# Designing a minibinder against a TolC family protein

The target is a TolC family protein from an unclassified Sphingobacterium.

Target sequence: MNLLLSKNTVNYTTGNQKLKVGEQQLKVAENNLSMAVKQYQAGLIDVTELLAAENDWYKVNLGYFNNVLQQRTAAVELLHTSGKLLQTIHE

Starting binder: SLRKLQRIKVRIDRQLKKVEDDLEELGRVSSEVLEEAYEEIQSLEEEVREVVAENADSPDEEFRQALRNMAKLFTAFNSMLLSEAAHN

In silico complex, binder last:
């Protein structure tokens, strides 16, 4: 197996696993933010706790976005390295 | 700022999808899709350059990482398009 092709396949597979974990983390952060908004509106938490939830959501979202970019790059590189060979095998 | 990068990524994905569909259906990328992708990617690179300029002093290292990752994606995509043009 071509070394570059093998590296690109590992990067693509690893990227997909990171995206699955990241999706769950993003869902948790979104739910936490949604709950914090409702609690703030009900007077149960102060603005400091709401801002903390917003900041956590932002950081999780940015981390997920970086994982998405890395996965898309790996996908493009896999297509580029293996285009003709993989195309004939995986039609 | 993150939202703008997210919107740019959606447009990249649209072009990549068209490339993938041609490869799957035709075994090559049609000249129509190559030309469209080339033009769109050039436009999107200019938009990212604007985001970089707007955020040159940002202390957010993870956001700067997103800008670097976006540049890597453009480099990879441009390289693939050039290769497909040379082989078609």
């Amino acid at each position: 197996m071509n070394l570059l092709l093998s590296k690109n396949t590992v990067n693509y597979t690893t990227g997909n696993q990171k995206l699955k974990v990241g999706e769950q983390q993003l869902k948790v952060a979104e739910n936490n933010l949604s709950m914090a908004v409702k609690q703030y509106q009900a007077g149960l938490i102060d603005v400091t706790e709401l801002l903390a939830a917003e900041n956590d959501w932002y950081k999780v979202n940015l981390g997920y976005f970086n994982n998405v970019l890395q996965q898309r790059t790996a996908a493009v590189e896999l297509l580029h390295t293996s285009g003709k060979l993989l195309q004939t095998i995986h039609e | 700022s993150l939202r703008k990068l997210q919107r740019i990524k959606v447009r990249i994905d649209r072009q990549l999808k068209k490339v993938e569909d041609d490869l799957e259906e035709l075994g090559r990328v049609s000249s129509e899709v190559l030309e469209e992708a080339y033009e769109e990617i050039q436009s999107l690179e200019e938009e990212v350059r604007e985001v970089v300029a707007e955020n040159a002093d940002s202390p957010d290292e993870e956001f700067r990482q997103a800008l670097r990752n976006m540049a890597k994606l453009f480099t990879a995509f441009n390289s693939m398009l050039l290769s497909e043009a040379a082989h078609n």

None of these binders has been made or tested, so every structure and binding effect is a prediction.

## The far end of helix 3

The first variant carries M80V in binder helix 3, where methionine lies against target V76, L79 and H80. Predicted affinity is lower, so the starting design remains the baseline. Valine reaches only H80, and binder S83 loses its contact with that residue. The short, branched side chain probably cannot span this patch.

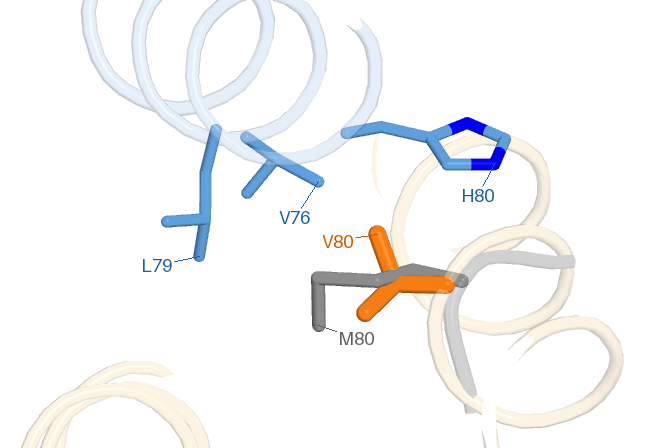
M80V beside target V76, L79 and H80, with the old side chain gray, the new one orange and target residues blue. Only one of the repeated predictions is pictured each time, with dashes for its possible hydrogen bonds; the discussion ignores those that don't recur across predictions.

## The middle of the interface

D60E/L73I changes a binder loop aspartate that grazes target Y58 and L62, and a helix 3 leucine resting on target R72 and T73. The pair has far lower predicted affinity and is dropped. No reliable bound arrangement emerges. Isoleucine's branching near the backbone may fit poorly, but the two effects cannot be separated.

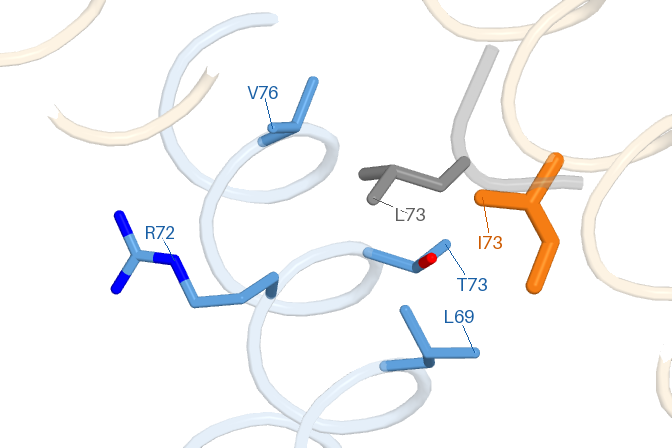
L73I overlaid on the baseline pose, near target L69, R72, T73 and V76.

In binder helix 1, L16K replaces a leucine that touches target V76. Predicted affinity is much lower, and leucine stays. The variant cannot be placed with confidence, plausibly because burying a charge against valine, near target R72, is costly.

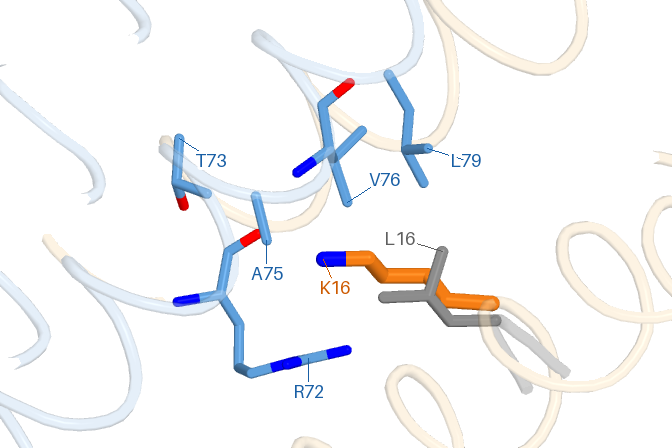
L16K superimposed on the baseline pose, with target R72, V76 and L79.

On the same helix, K9F replaces a lysine lying against target F65 and V68. Predicted affinity is higher, and this variant becomes the baseline. Phenylalanine keeps both contacts and adds target L69 and R72, although binder A66 and M70 lose touch with F65. An aromatic ring likely suits this largely nonpolar surface better than a flexible, charged chain.

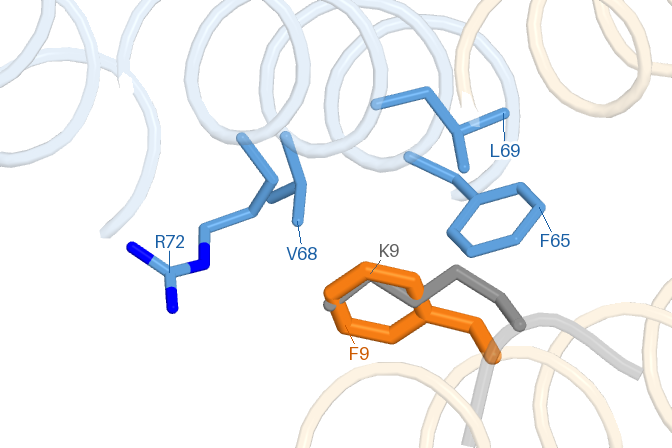
K9F among target F65, V68, L69 and R72.

## Along the face of helix 3

F63I/H87T alters both ends of the binder helix: F63 contacts target L62, while H87 rests on and hydrogen-bonds to target Q87. Predicted affinity is about the same, and neither replacement is kept. Isoleucine still meets L62, but threonine has no steady partner. Binder Q65 gains a contact with target N66, while binder D60 and E62 lose hydrogen bonds to target Y58 and G63. Neither original ring appears essential.

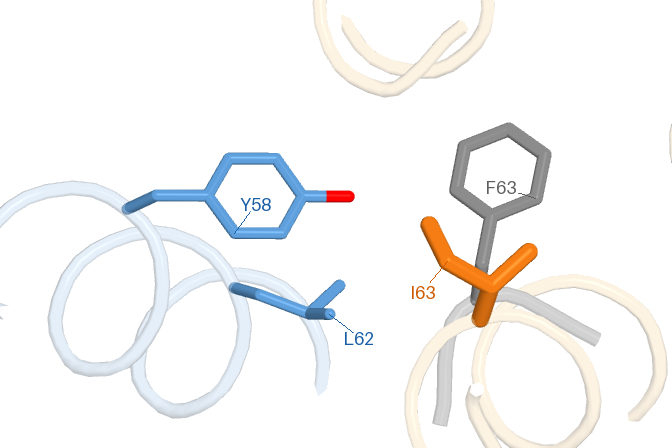
F63I next to target Y58 and L62.

M70Q puts an amide where the binder's methionine meets target L69. The result is far lower predicted affinity, so methionine is retained. Glutamine still touches L69, but the binder shifts, separating its L23 from target L79 and breaking its H87 hydrogen bond to target Q87. A polar group in this nonpolar spot may disturb how the helices sit.

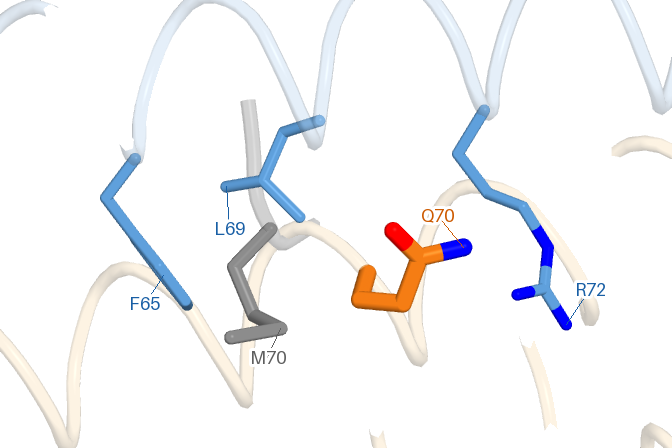
M70Q with target F65, L69 and R72.

M80L returns to binder position 80, where methionine now contacts target V76 and H80. Predicted affinity hardly changes, and the baseline stands. Leucine covers both residues plus target L79, and binder M70 regains target F65. Leucine seems long enough to substitute for methionine, though the added contacts bring no clear benefit.

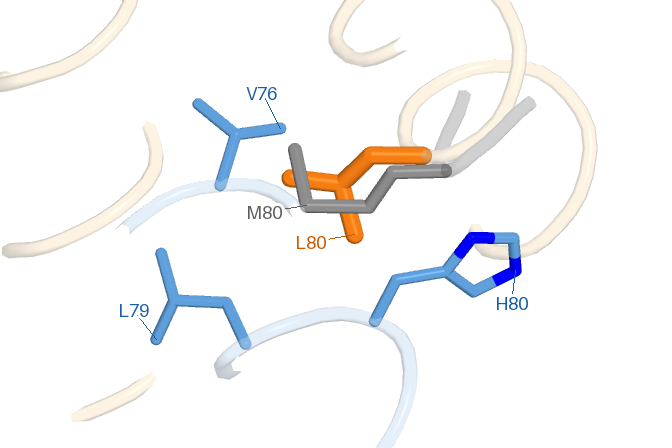
M80L against target V76, L79 and H80.

## The patches around target F65 and H80

F9E exchanges the binder ring that covers target F65, V68, L69 and R72 for glutamate. Predicted affinity falls far below the baseline, which keeps F9. No dependable pose is found. Although R72 offers a positive charge, a carboxylate is probably a poor match for the hydrophobic residues beside it.

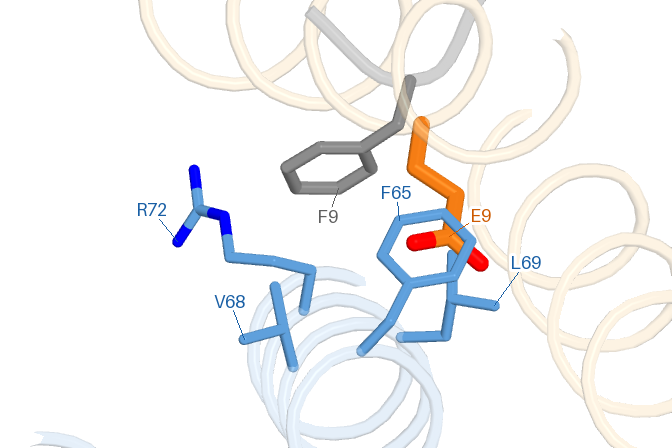
F9E overlaid on the baseline pose, facing target F65, V68, L69 and R72.

S79K/M80V changes binder neighbours: a serine that only brushes target H80, and the methionine on target V76 and H80. With predicted affinity essentially level, neither is adopted. Both new side chains lean on H80, binder M70 regains target F65, and binder H87 no longer rests against target Q87. Lysine may offset valine's short reach, but the baseline has also changed since M80V was tried alone.

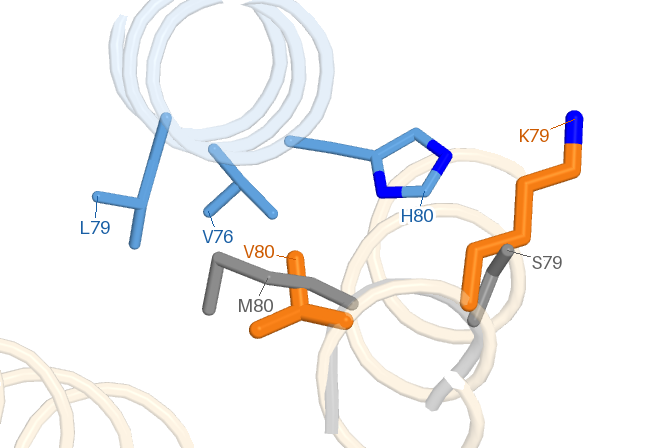
S79K/M80V near target V76, L79 and H80.

## Around target N66 and L62

In A66L/N69Q, both original binder residues hydrogen-bond to target N66, alanine through its backbone, and N69 also touches target L69. This variant has lower predicted affinity and is set aside. Leucine contacts target F65, N66 and L69, while glutamine meets target L69 and Q70 and hydrogen-bonds to T73. Both original bonds to N66 disappear, as do contacts made by binder L23, D60 and E62. Together, the larger side chains may crowd a close fit.

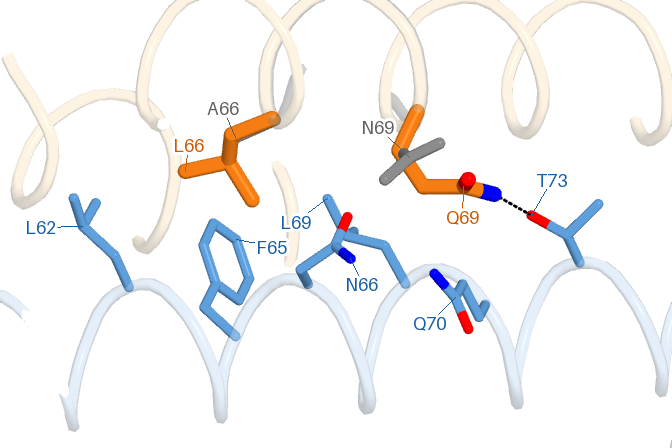
A66L/N69Q with target F65, N66, L69, Q70 and T73.

Near the start of binder helix 1, L2H replaces a leucine touching target Y58, N61, L62 and F65. Predicted affinity is similar, and leucine remains. Histidine keeps all but N61, and binder Q65 picks up target N66. The ring apparently covers much the same surface.

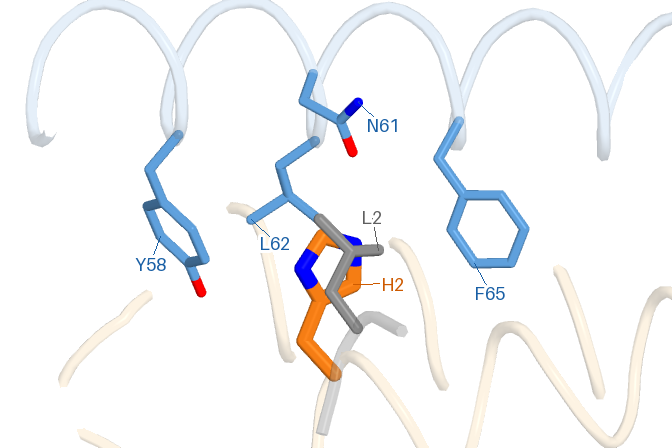
L2H beside target Y58, N61, L62 and F65.

## The target helix from N66 to H80

A76G removes the binder methyl group that sits on target V76. There is little change in predicted affinity, and alanine is kept. Glycine scarcely reaches V76, and binder D60 loses its hydrogen bond to target Y58, suggesting that neither interaction contributes much.

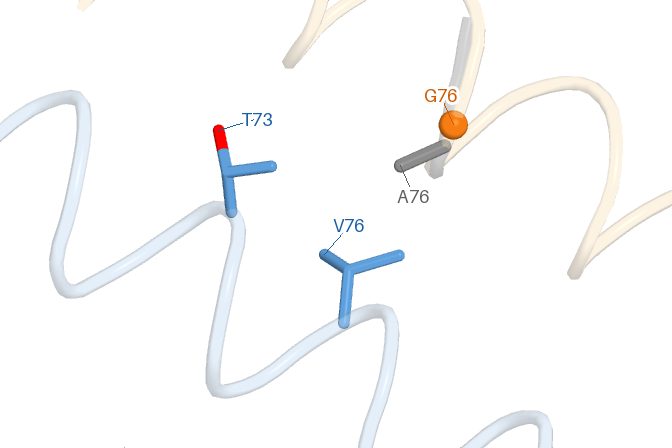
A76G opposite target T73 and V76.

L73R/H87Q replaces the binder leucine on target R72 and T73, along with the histidine bonded to target Q87. Predicted affinity is far lower, leaving the baseline unchanged. The complex has no well-defined arrangement. Repulsion between the new arginine and target R72 is a reasonable explanation, though L73R is not tested alone.

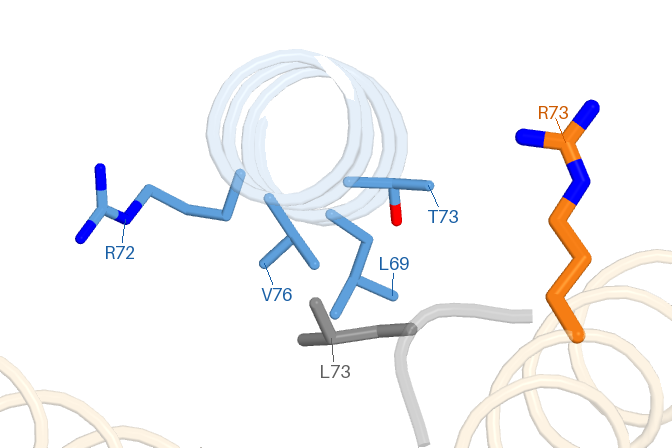
L73R laid onto the baseline pose, with target L69, R72, T73 and V76.

N69P puts proline in place of the binder asparagine that bonds to target N66 and touches target L69. Predicted affinity comes out lower, so asparagine stays. Proline keeps only the L69 contact, and binder E62 loses its hold on target L62, G63 and N66. Proline cannot donate a hydrogen bond and probably distorts this stretch of helix 3.

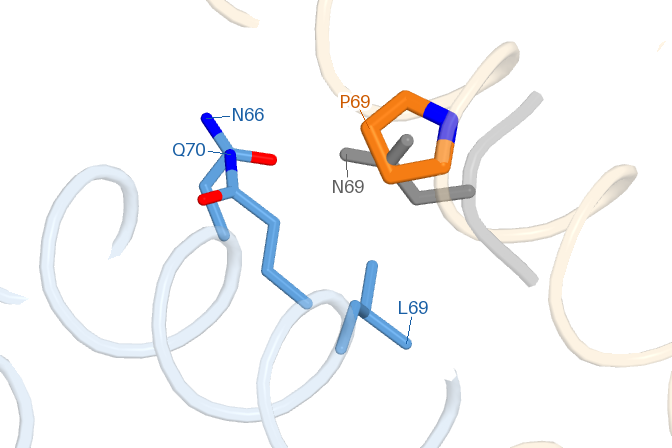
N69P near target N66, L69 and Q70.

E20Q/L73R changes binder E20, which forms a salt bridge with target R72 and touches target L79, together with the leucine on target R72 and T73. The pair gives much lower predicted affinity and is discarded. No convincing pose emerges. The arginine shared with L73R/H87Q is the likelier cause, although removing the salt bridge could contribute.

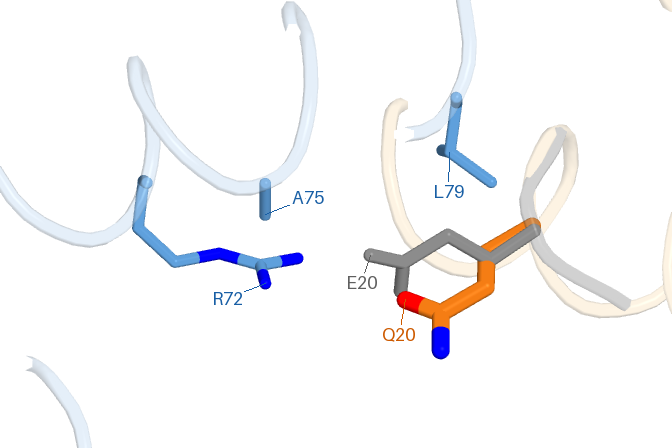
E20Q superimposed on the baseline pose, beside target R72, A75 and L79.

E20I/M80Y replaces that same glutamate, the partner of target R72 and L79, and the binder methionine on target V76 and H80. Predicted affinity is higher, and both replacements join the baseline. Tyrosine lies against target L79 and H80, while isoleucine gives up the salt bridge and only skims L79. Binder D60 loses its bond to target Y58, and binder L73 leaves target T73. The broad tyrosine ring may fit this patch well, but neither replacement can be credited separately.

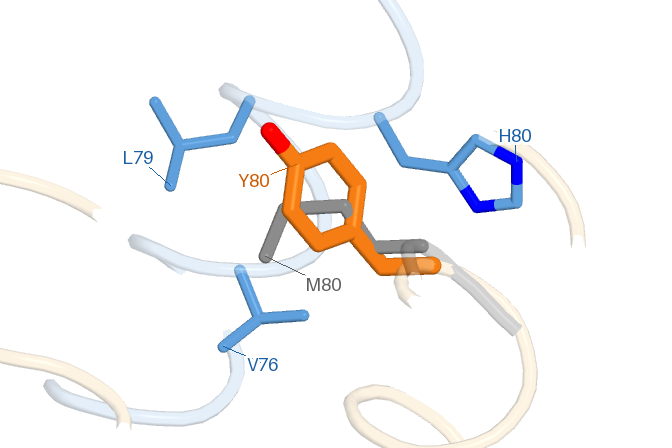
M80Y with target V76, L79 and H80.

## The whole interface

The best design carries K9F/E20I/M80Y. Its predicted affinity is far higher than that of the starting binder, and its interface is modelled with confidence.

Final binder: SLRKLQRIFVRIDRQLKKVIDDLEELGRVSSEVLEEAYEEIQSLEEEVREVVAENADSPDEEFRQALRNMAKLFTAFNSYLLSEAAHN

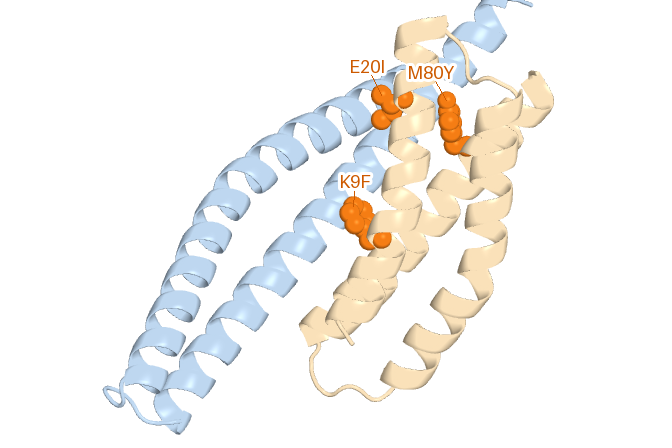
The final complex, with the target pale blue, the binder pale orange and the side chains of K9F/E20I/M80Y as orange spheres.

The predictions favor a largely hydrophobic face on binder helices 1 and 3. The clearest gain comes from phenylalanine at position 9, over target F65, V68, L69 and R72. Nonpolar side chains are also preferred at binder positions 16 and 70, and probably leucine at 73. Position 80 accepts methionine or leucine, while tyrosine is favored in combination with I20. Binder positions 2, 63, 76 and 87 appear more forgiving.

Polar contacts border this face. Binder Q6 bonds to target N61 and binder D13 pairs with target R72, though neither is varied. Binder E62, A66 and N69 all bond to target N66. The predictions argue against glutamate at binder position 9, lysine at 16, glutamine at 70, proline at 69, enlarging 66 and 69 together, valine alone at 80 and, most likely, arginine at 73.